Scientist: The target is a VapC ribonuclease from Actinomycetota, and the binder is a nanobody, numbered sequentially along its chain.

Target: MKVIDASAFIDSVSHGERGPALGLHLEDDLFAPDLLVSEVLAFLRRKLQQGKLTQAEADDLVQRFRRAPIEYLHTWPYAEQIWQWRHTMTAYDATYVALAADLGATLVTSDLRLARAAAGLVPVIAV

Starting nanobody: QVQLQESGGGLVQAGGSLRLSCAASGNTSDINVMGWYRQAPGKEREFVAAITDRGSTNYADSVKGRFTISRDNAKNTVYLQMNSLKPEDTAVYYCASLAPEYWGQGTQVTVSS

The two are predicted to dock like this:
């Protein structure tokens, strides 16, 4: 089992240098909190507004995201745990870490801030 | 609040089987994932298996192929079928959610050689 964040999804579908390495780690069952949907779509919207994606490219990535074989779990059961970790990580980061802990899963991310926050709490693959 | 109650532990010969049950009561909509954990004397508690509401499962490497986690959502019950038991499987087995954190009281499993 792997829990992925928005950085891992985006980089896995991009032509960047991290895509192949992330692709190997994503050959497992994938899980995410429902928060992932908002984060991916917000990222794509931002890239579109910056002119770093065309509308056609953004629409294609949205469809690829919709078809990605990710099992989504609700965020709200983690509210107390997210609050307990408020001094060491953001609420967004704590959501991914709490799900990974609950599943006994490995967190896969290319966000070094999230990777550092999760270290010692859950197994992390930082790419 | 959620309360978890394990049952089905006991003494079994090596190579034998046991089935553990975990009954959940209360507001179980607070739980995404149910798991089994075990603690042997003098050791730290370790992950055994987890299952999601949709039935996706995860296992520790030490139990893969021998243990099966399952659930009956109508009964709010999670099961651990333990086959091909070894003396090193001897532990107190806990049903749990880690986030939010809920623990059962534990059930003893003893595997004799």
């Amino acid at each position: 089992m792997k829990v992925i964040d928005a950085s891992a999804f985006i980089d896995s579908v991009s032509h960047g240098e991290r895509g192949p390495a992330l692709g190997l780690h994503l050959e497992d069952d994938l899980f995410a909190p429902d928060l992932l949907v908002s984060e991916v779509l917000a990222f794509l919207r931002r890239k579109l507004q910056q002119g770093k994606l065309t509308q056609a490219e953004a629409d294609d990535l949205v469809q690829r995201f919709r078809r990605a074989p990710i099992e989504y779990l609700h965020t709200w059961p983690y509210a107390e745990q997210i609050w307990q970790w408020r001094h060491t990580m953001t609420a967004y980061d704590a959501t991914y870490v709490a799900l990974a802990a609950d599943l006994g899963a490995t967190l896969v991310t290319s966000d070094l801030r999230l990777a550092r926050a999760a270290a010692g709490l859950v197994p992390v693959i930082a790419v | 609040q959620v309360q978890l109650q394990e049952s089905g532990g006991g003494l079994v010969q090596a190579g034998g089987s046991l089935r553990l049950s975990c009954a959940a009561s209360g507001n179980t909509s607070d739980i995404n994932v149910m798991g089994w954990y075990r603690q042997a004397p003098g050791k730290e508690r370790e992950f055994v298996a987890a299952i999601t509401d949709r039935g996706s499962t995860n296992y520790a490497d030490s139990v893969k192929g021998r243990f099966t986690i399952s659930r009956d959502n109508a009964k709010n019950t999670v099961y651990l079928q333990m086959n091909s038991l070894k003396p090193e499987d001897t532990a107190v087995y806990y049903c749990a959610s880690l986030a939010p954190e809920y623990w059962g009281q534990g059930t003893q499993v003893t595997v004799s050689s």

What does the site look like?

Colleague: It includes a strand surface with the target's Phe31, Glu71 and Leu73, a helical stretch from Trp76 to Trp85, and a helix end around Asp102, Leu103 and Gly104. All the structures and binding outcomes here are computational estimates, and none has been measured.

Scientist: The first trial combines V33L in CDR1 with N58E in CDR2. What happens?

Colleague: The pair is predicted to be severely damaging, with no reliable binding pose. The binder's Val33 normally rests against the target's Asp102 and Leu103, while its Asn58 touches Met1 and hydrogen-bonds to the backbone of Leu103 and Gly104. Glutamate lacks asparagine's donor group, which may matter, but either mutation could be responsible.

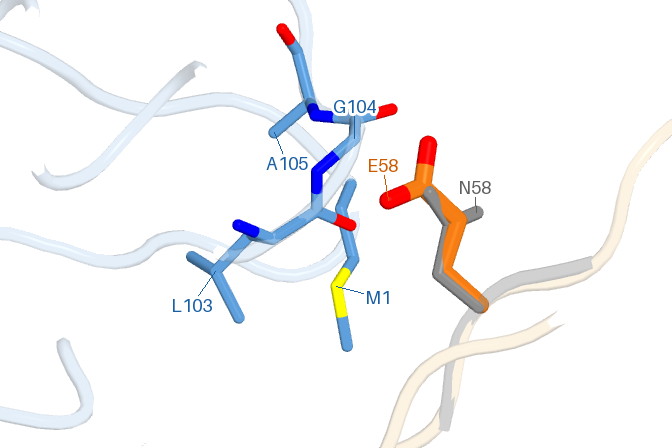
N58E overlaid on the earlier pose near Met1, Leu103 and Gly104, with the old side chain gray, the new one orange and target residues blue. Each close-up shows one of several predicted models, with close polar atoms joined by dashes; the description keeps to bonds found in a majority of the models.

Scientist: What about V33L with A99T in CDR3?

Colleague: This is predicted to be strongly deleterious too, and no convincing complex forms. The binder's Ala99 lies against the target's Tyr78 and hydrogen-bonds through its backbone to Asp102. Both mutations add bulk near Asp102, so crowding is plausible.

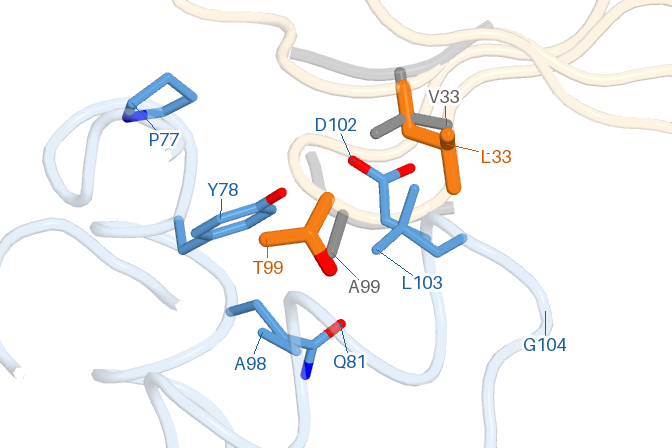
A99T and V33L overlaid on the earlier pose near the target's Tyr78, Asp102 and Leu103.

Scientist: And N58L alone?

Colleague: The modelled interaction gets far weaker, leaving the pose uncertain. Leucine is close to asparagine in size, but its side chain cannot hydrogen-bond to the target's backbone. That suggests the polar amide matters here.

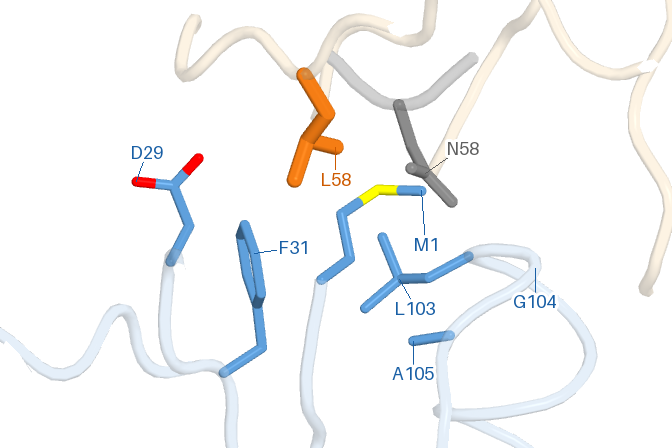
N58L beside the target's Met1, Leu103 and Gly104.

Scientist: How do S56R in CDR2 and P100W in CDR3 fare?

Colleague: Together they are predicted to be beneficial, and both enter the working design. The binder's Ser56 touches the target's Phe31 and hydrogen-bonds to Glu71. Arginine keeps the Phe31 contact and forms salt bridges with Asp29 and Glu71, a good match for this acidic patch. Replacing proline with tryptophan trades a contact with the target's Pro77 for nonpolar ones with Ala101 and Leu121.

Elsewhere, the binder's Tyr37 gains a hydrogen bond to the target's Ala101 backbone, while its Thr52 loses the bond to Glu71. The mutations' separate shares are unknown.

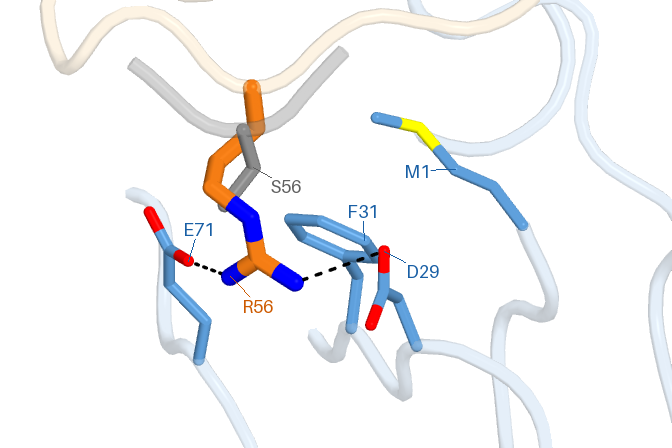
S56R with the target's Asp29, Phe31 and Glu71.

Scientist: What does A99R do on that background?

Colleague: It is predicted to be highly damaging, and the binder finds no dependable pose. In the working design, Ala99 nestles among the target's Tyr78, Gln81 and Ala98. Arginine probably cannot fit there, even with the acidic Asp102 nearby.

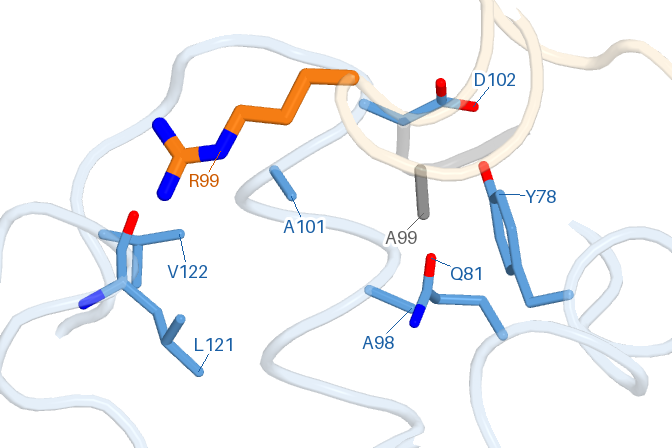
A99R overlaid on the earlier pose among the target's Tyr78, Gln81, Ala98 and Asp102.

Scientist: And the opposite charge, A99E?

Colleague: Again the modelled interaction gets much weaker, with no settled pose. Glutamate might repel the target's Asp102, but size is the simpler inference, since both replacements, like threonine earlier, are larger than alanine.

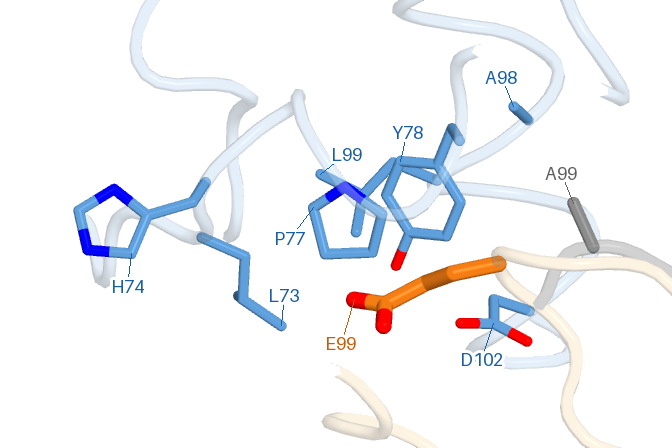
A99E overlaid on the earlier pose near the target's Tyr78, Ala98 and Asp102.

Scientist: Next, A50P in CDR2 with Y102N in CDR3?

Colleague: That combination is predicted to be severely deleterious and yields no credible complex. The binder's Ala50 touches the target's Leu103, whereas its Tyr102 has no steady partner. Proline could distort the strand supporting CDR2, though losing the tyrosine might also unsettle CDR3.

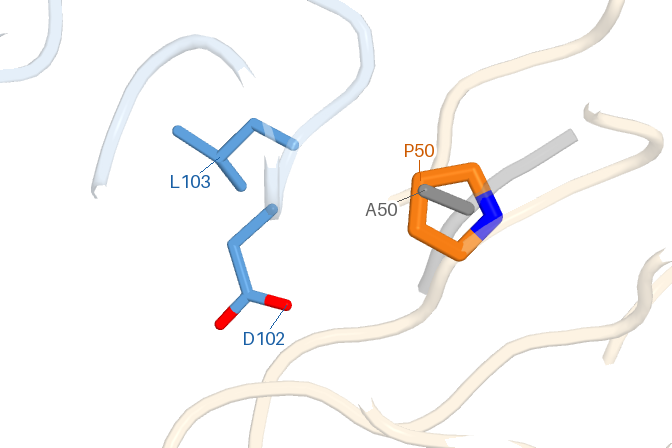
A50P next to the target's Asp102 and Leu103.

Scientist: What about R56L with W100R?

Colleague: The modelled interaction gets far weaker, and the docking becomes unreliable. Leucine cannot make salt bridges with the target's Asp29 and Glu71, and arginine puts a charge where tryptophan meets nonpolar Ala101 and Leu121. Either mismatch could explain it.

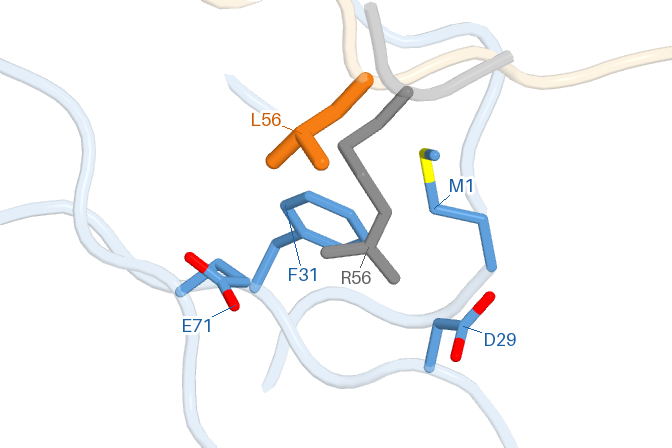
R56L near the target's Asp29, Phe31 and Glu71.

Scientist: And D30E in CDR1 with W100N?

Colleague: These are predicted to be deleterious, though less drastically. The binder's Asp30 touches the target's Trp76 and Pro77, while glutamate keeps only Trp76. Asn100 hydrogen-bonds to the Pro77 backbone but gives up tryptophan's contacts with the target's Ala101 and Leu121. The new bond may be poor compensation for that lost nonpolar surface.

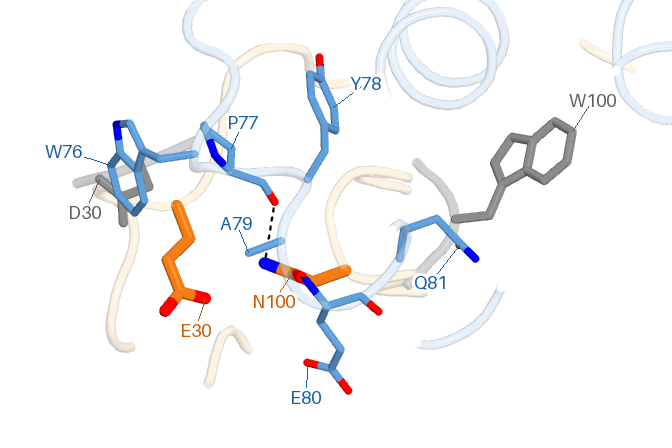
W100N and D30E near the target's Trp76 and Pro77, with the old binder overlaid on the new pose.

Scientist: How about D30N with E101I in CDR3?

Colleague: This pair is predicted to be highly advantageous, and both mutations join the working design. The binder's Glu101 sits close to the target's Glu80, negative against negative. Isoleucine removes that pairing and lies along Glu80 and Gln81. The binder's Asn30 hydrogen-bonds to Trp76, and its Ala99 gains a backbone bond to Gln81. Relief of repulsion is a likely contributor, although the mutations are not separated.

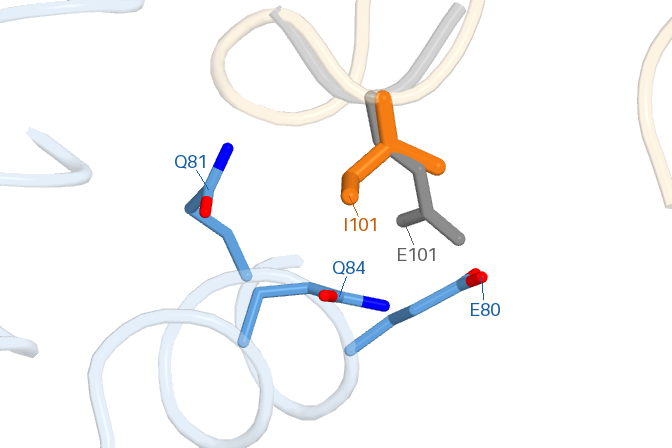
E101I beside the target's Glu80, Gln81 and Gln84.

Scientist: What follows from V33I with R54I in CDR2?

Colleague: The modelled interaction gets weaker. The binder's Ile33 keeps valine's contacts with the target's Asp102 and Leu103 and adds Leu73, while binder residue 54 only grazes Glu71 before and after. The contacts don't explain the decline.

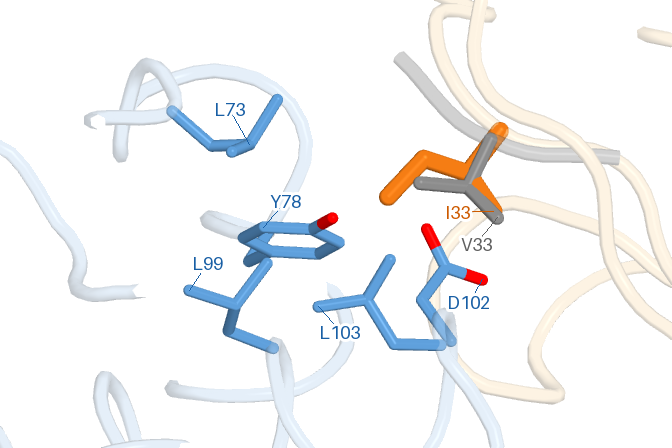
V33I among the target's Leu73, Asp102 and Leu103.

Scientist: And N30S with N58W?

Colleague: They are predicted to be very damaging, with no trustworthy pose. Serine may not reach the target's Trp76 as asparagine does, and a bulky tryptophan is unlikely to reproduce Asn58's bonds to the Leu103 and Gly104 backbone. The N58L result makes the latter the stronger suspect.

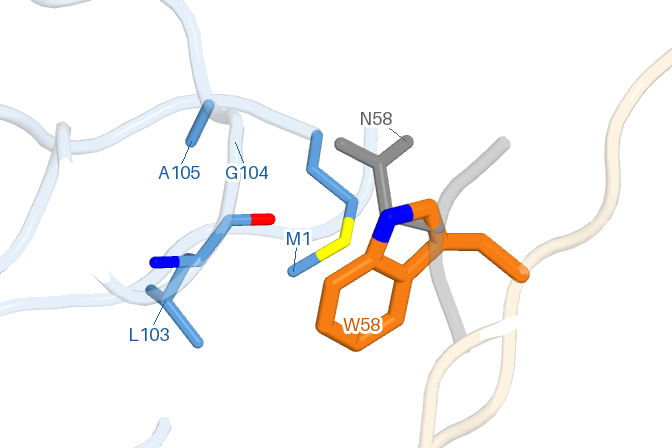
N58W near the target's Met1, Leu103 and Gly104.

Scientist: What about a small polar residue there, N58S?

Colleague: Even that is predicted to be strongly deleterious. Serine still touches the target's Met1 and bonds to the Leu103 backbone, but the bond to Gly104 disappears. Polarity alone seems insufficient without asparagine's reach.

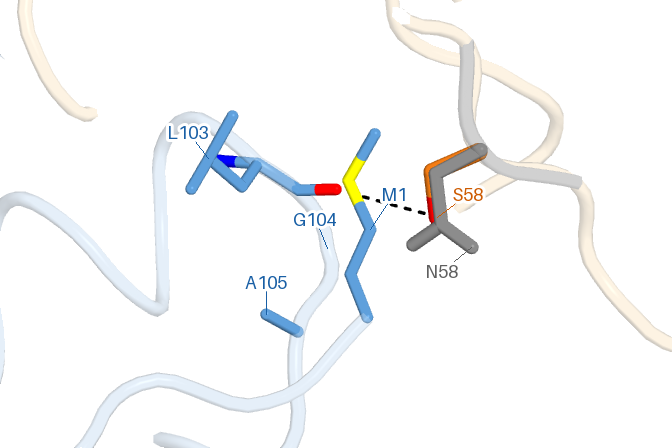
N58S with the target's Met1, Leu103 and Gly104.

Scientist: How does R56Y with I101H do?

Colleague: The modelled interaction gets much weaker. Tyrosine lies against the target's Phe31 and Glu71 but loses arginine's salt bridges, although the binder's Arg54 now pairs with Glu71. Histidine keeps the Glu80 contact and exchanges Gln81 for Gln84, and the backbone bond from the binder's Ala99 to Gln81 goes. Both changes could contribute.

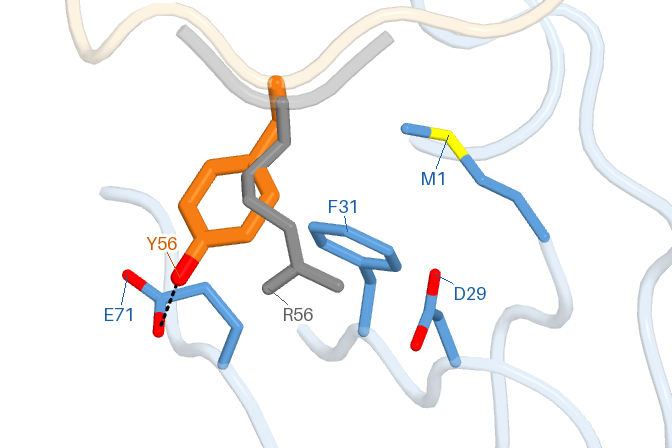
R56Y beside the target's Asp29, Phe31 and Glu71.

Scientist: And N58Q with L98F in CDR3?

Colleague: A large loss again: the pair is predicted to be damaging. Phenylalanine preserves leucine's contact with the target's Pro77 and its backbone bond to Asp102, though the binder's Trp100 leaves Leu121. Glutamine still touches Met1 but no longer bonds to Leu103 or Gly104. Its extra methylene probably misplaces the amide.

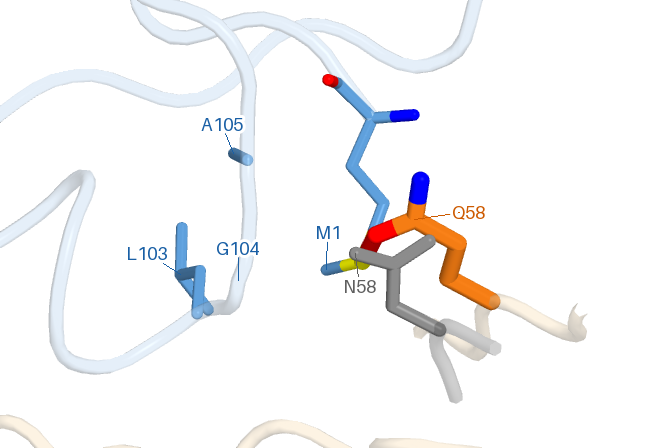
N58Q near the target's Met1, Leu103 and Gly104.

Scientist: What about N30Y with N58D?

Colleague: These are predicted to be severely deleterious, leaving the binding mode unresolved. Aspartate has asparagine's shape but cannot donate hydrogen bonds to the target's backbone carbonyls. That fits the other results at binder position 58, though a large tyrosine beside the target's Trp76 could also interfere.

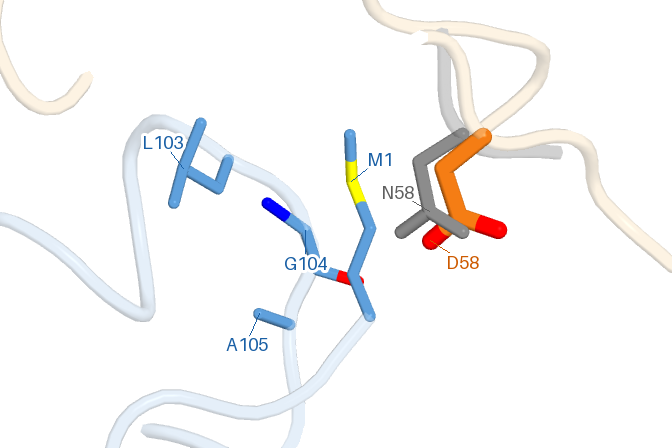
N58D beside the target's Met1, Leu103 and Gly104.

Scientist: And N30G with I101V?

Colleague: The pair is predicted to be neutral, so the working design stays as it is. Glycine loses the hydrogen bond to the target's Trp76 and only brushes it and Pro77. Valine keeps isoleucine's contacts with Glu80 and Gln81, and the binder's Tyr102 now touches Glu80. The Trp76 bond therefore looks dispensable, which hints that E101I matters more than D30N.

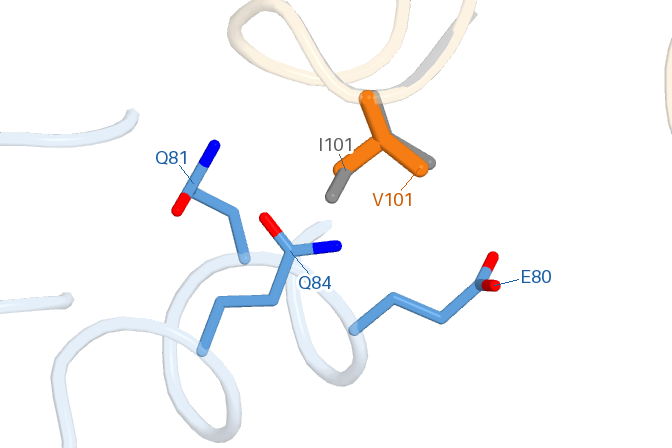
I101V with the target's Glu80, Gln81 and Gln84.

Scientist: What does N32M in CDR1 do?

Colleague: The modelled interaction gets stronger, and the mutation is carried forward. The binder's Asn32 touches the target's Leu73 and hydrogen-bonds to Tyr78 and the His74 backbone. Methionine gives up those bonds and settles against Leu73, His74, Pro77 and Tyr78. A flexible, nonpolar side chain apparently suits this largely hydrophobic hollow better.

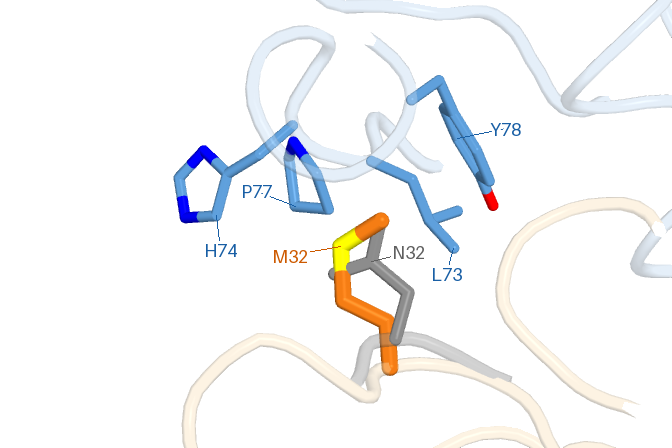
N32M among the target's Leu73, His74, Pro77 and Tyr78.

Scientist: And L98K?

Colleague: It is predicted to be tolerated, with no real gain, and is not kept. Leucine's contact with the target's Pro77 and its backbone bond to Asp102 give way to glancing contacts with those residues and with Tyr78, Glu80 and Gln81. The binder's Tyr102 gains a hydrogen bond to Glu80, which may offset the loss.

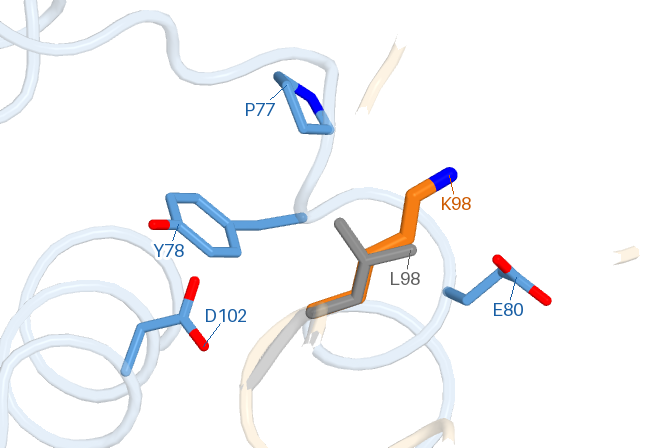
L98K near the target's Pro77, Tyr78, Glu80 and Asp102.

Scientist: Which design is best overall?

Colleague: The one carrying D30N, N32M, S56R, P100W and E101I. Its modelled interaction is far stronger than the starting nanobody's, and its interface is predicted with confidence.

Final nanobody: QVQLQESGGGLVQAGGSLRLSCAASGNTSNIMVMGWYRQAPGKEREFVAAITDRGRTNYADSVKGRFTISRDNAKNTVYLQMNSLKPEDTAVYYCASLAWIYWGQGTQVTVSS

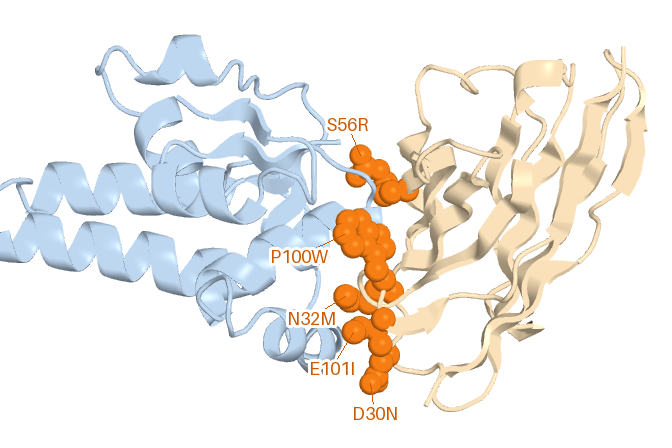
The final complex, with the target pale blue, the binder pale orange and the side chains that differ from the start as orange spheres.

Scientist: So what does this target want from a binder?

Colleague: The predictions favor asparagine at binder position 58, bonding to the target's Leu103 and Gly104 backbone, and a small alanine at 99, tucked beside Tyr78 and Ala98. They also favor methionine at 32, against the target's Leu73, Pro77 and Tyr78.

With less certainty, because the mutations come in pairs, they favor arginine at binder position 56 for the target's Asp29 and Glu71, tryptophan at 100 for Trp85, Ala101 and Leu121, and isoleucine or valine at 101 beside Glu80. Val33 and Ala50 in the binder look safest unchanged, while positions 30 and 98 allow some variation.

The predictions argue against replacing the binder's Asn58, even conservatively, or enlarging its Ala99. They also caution against removing the positive charge at 56, putting a polar side chain at 100, or facing the target's Glu80 with another acid.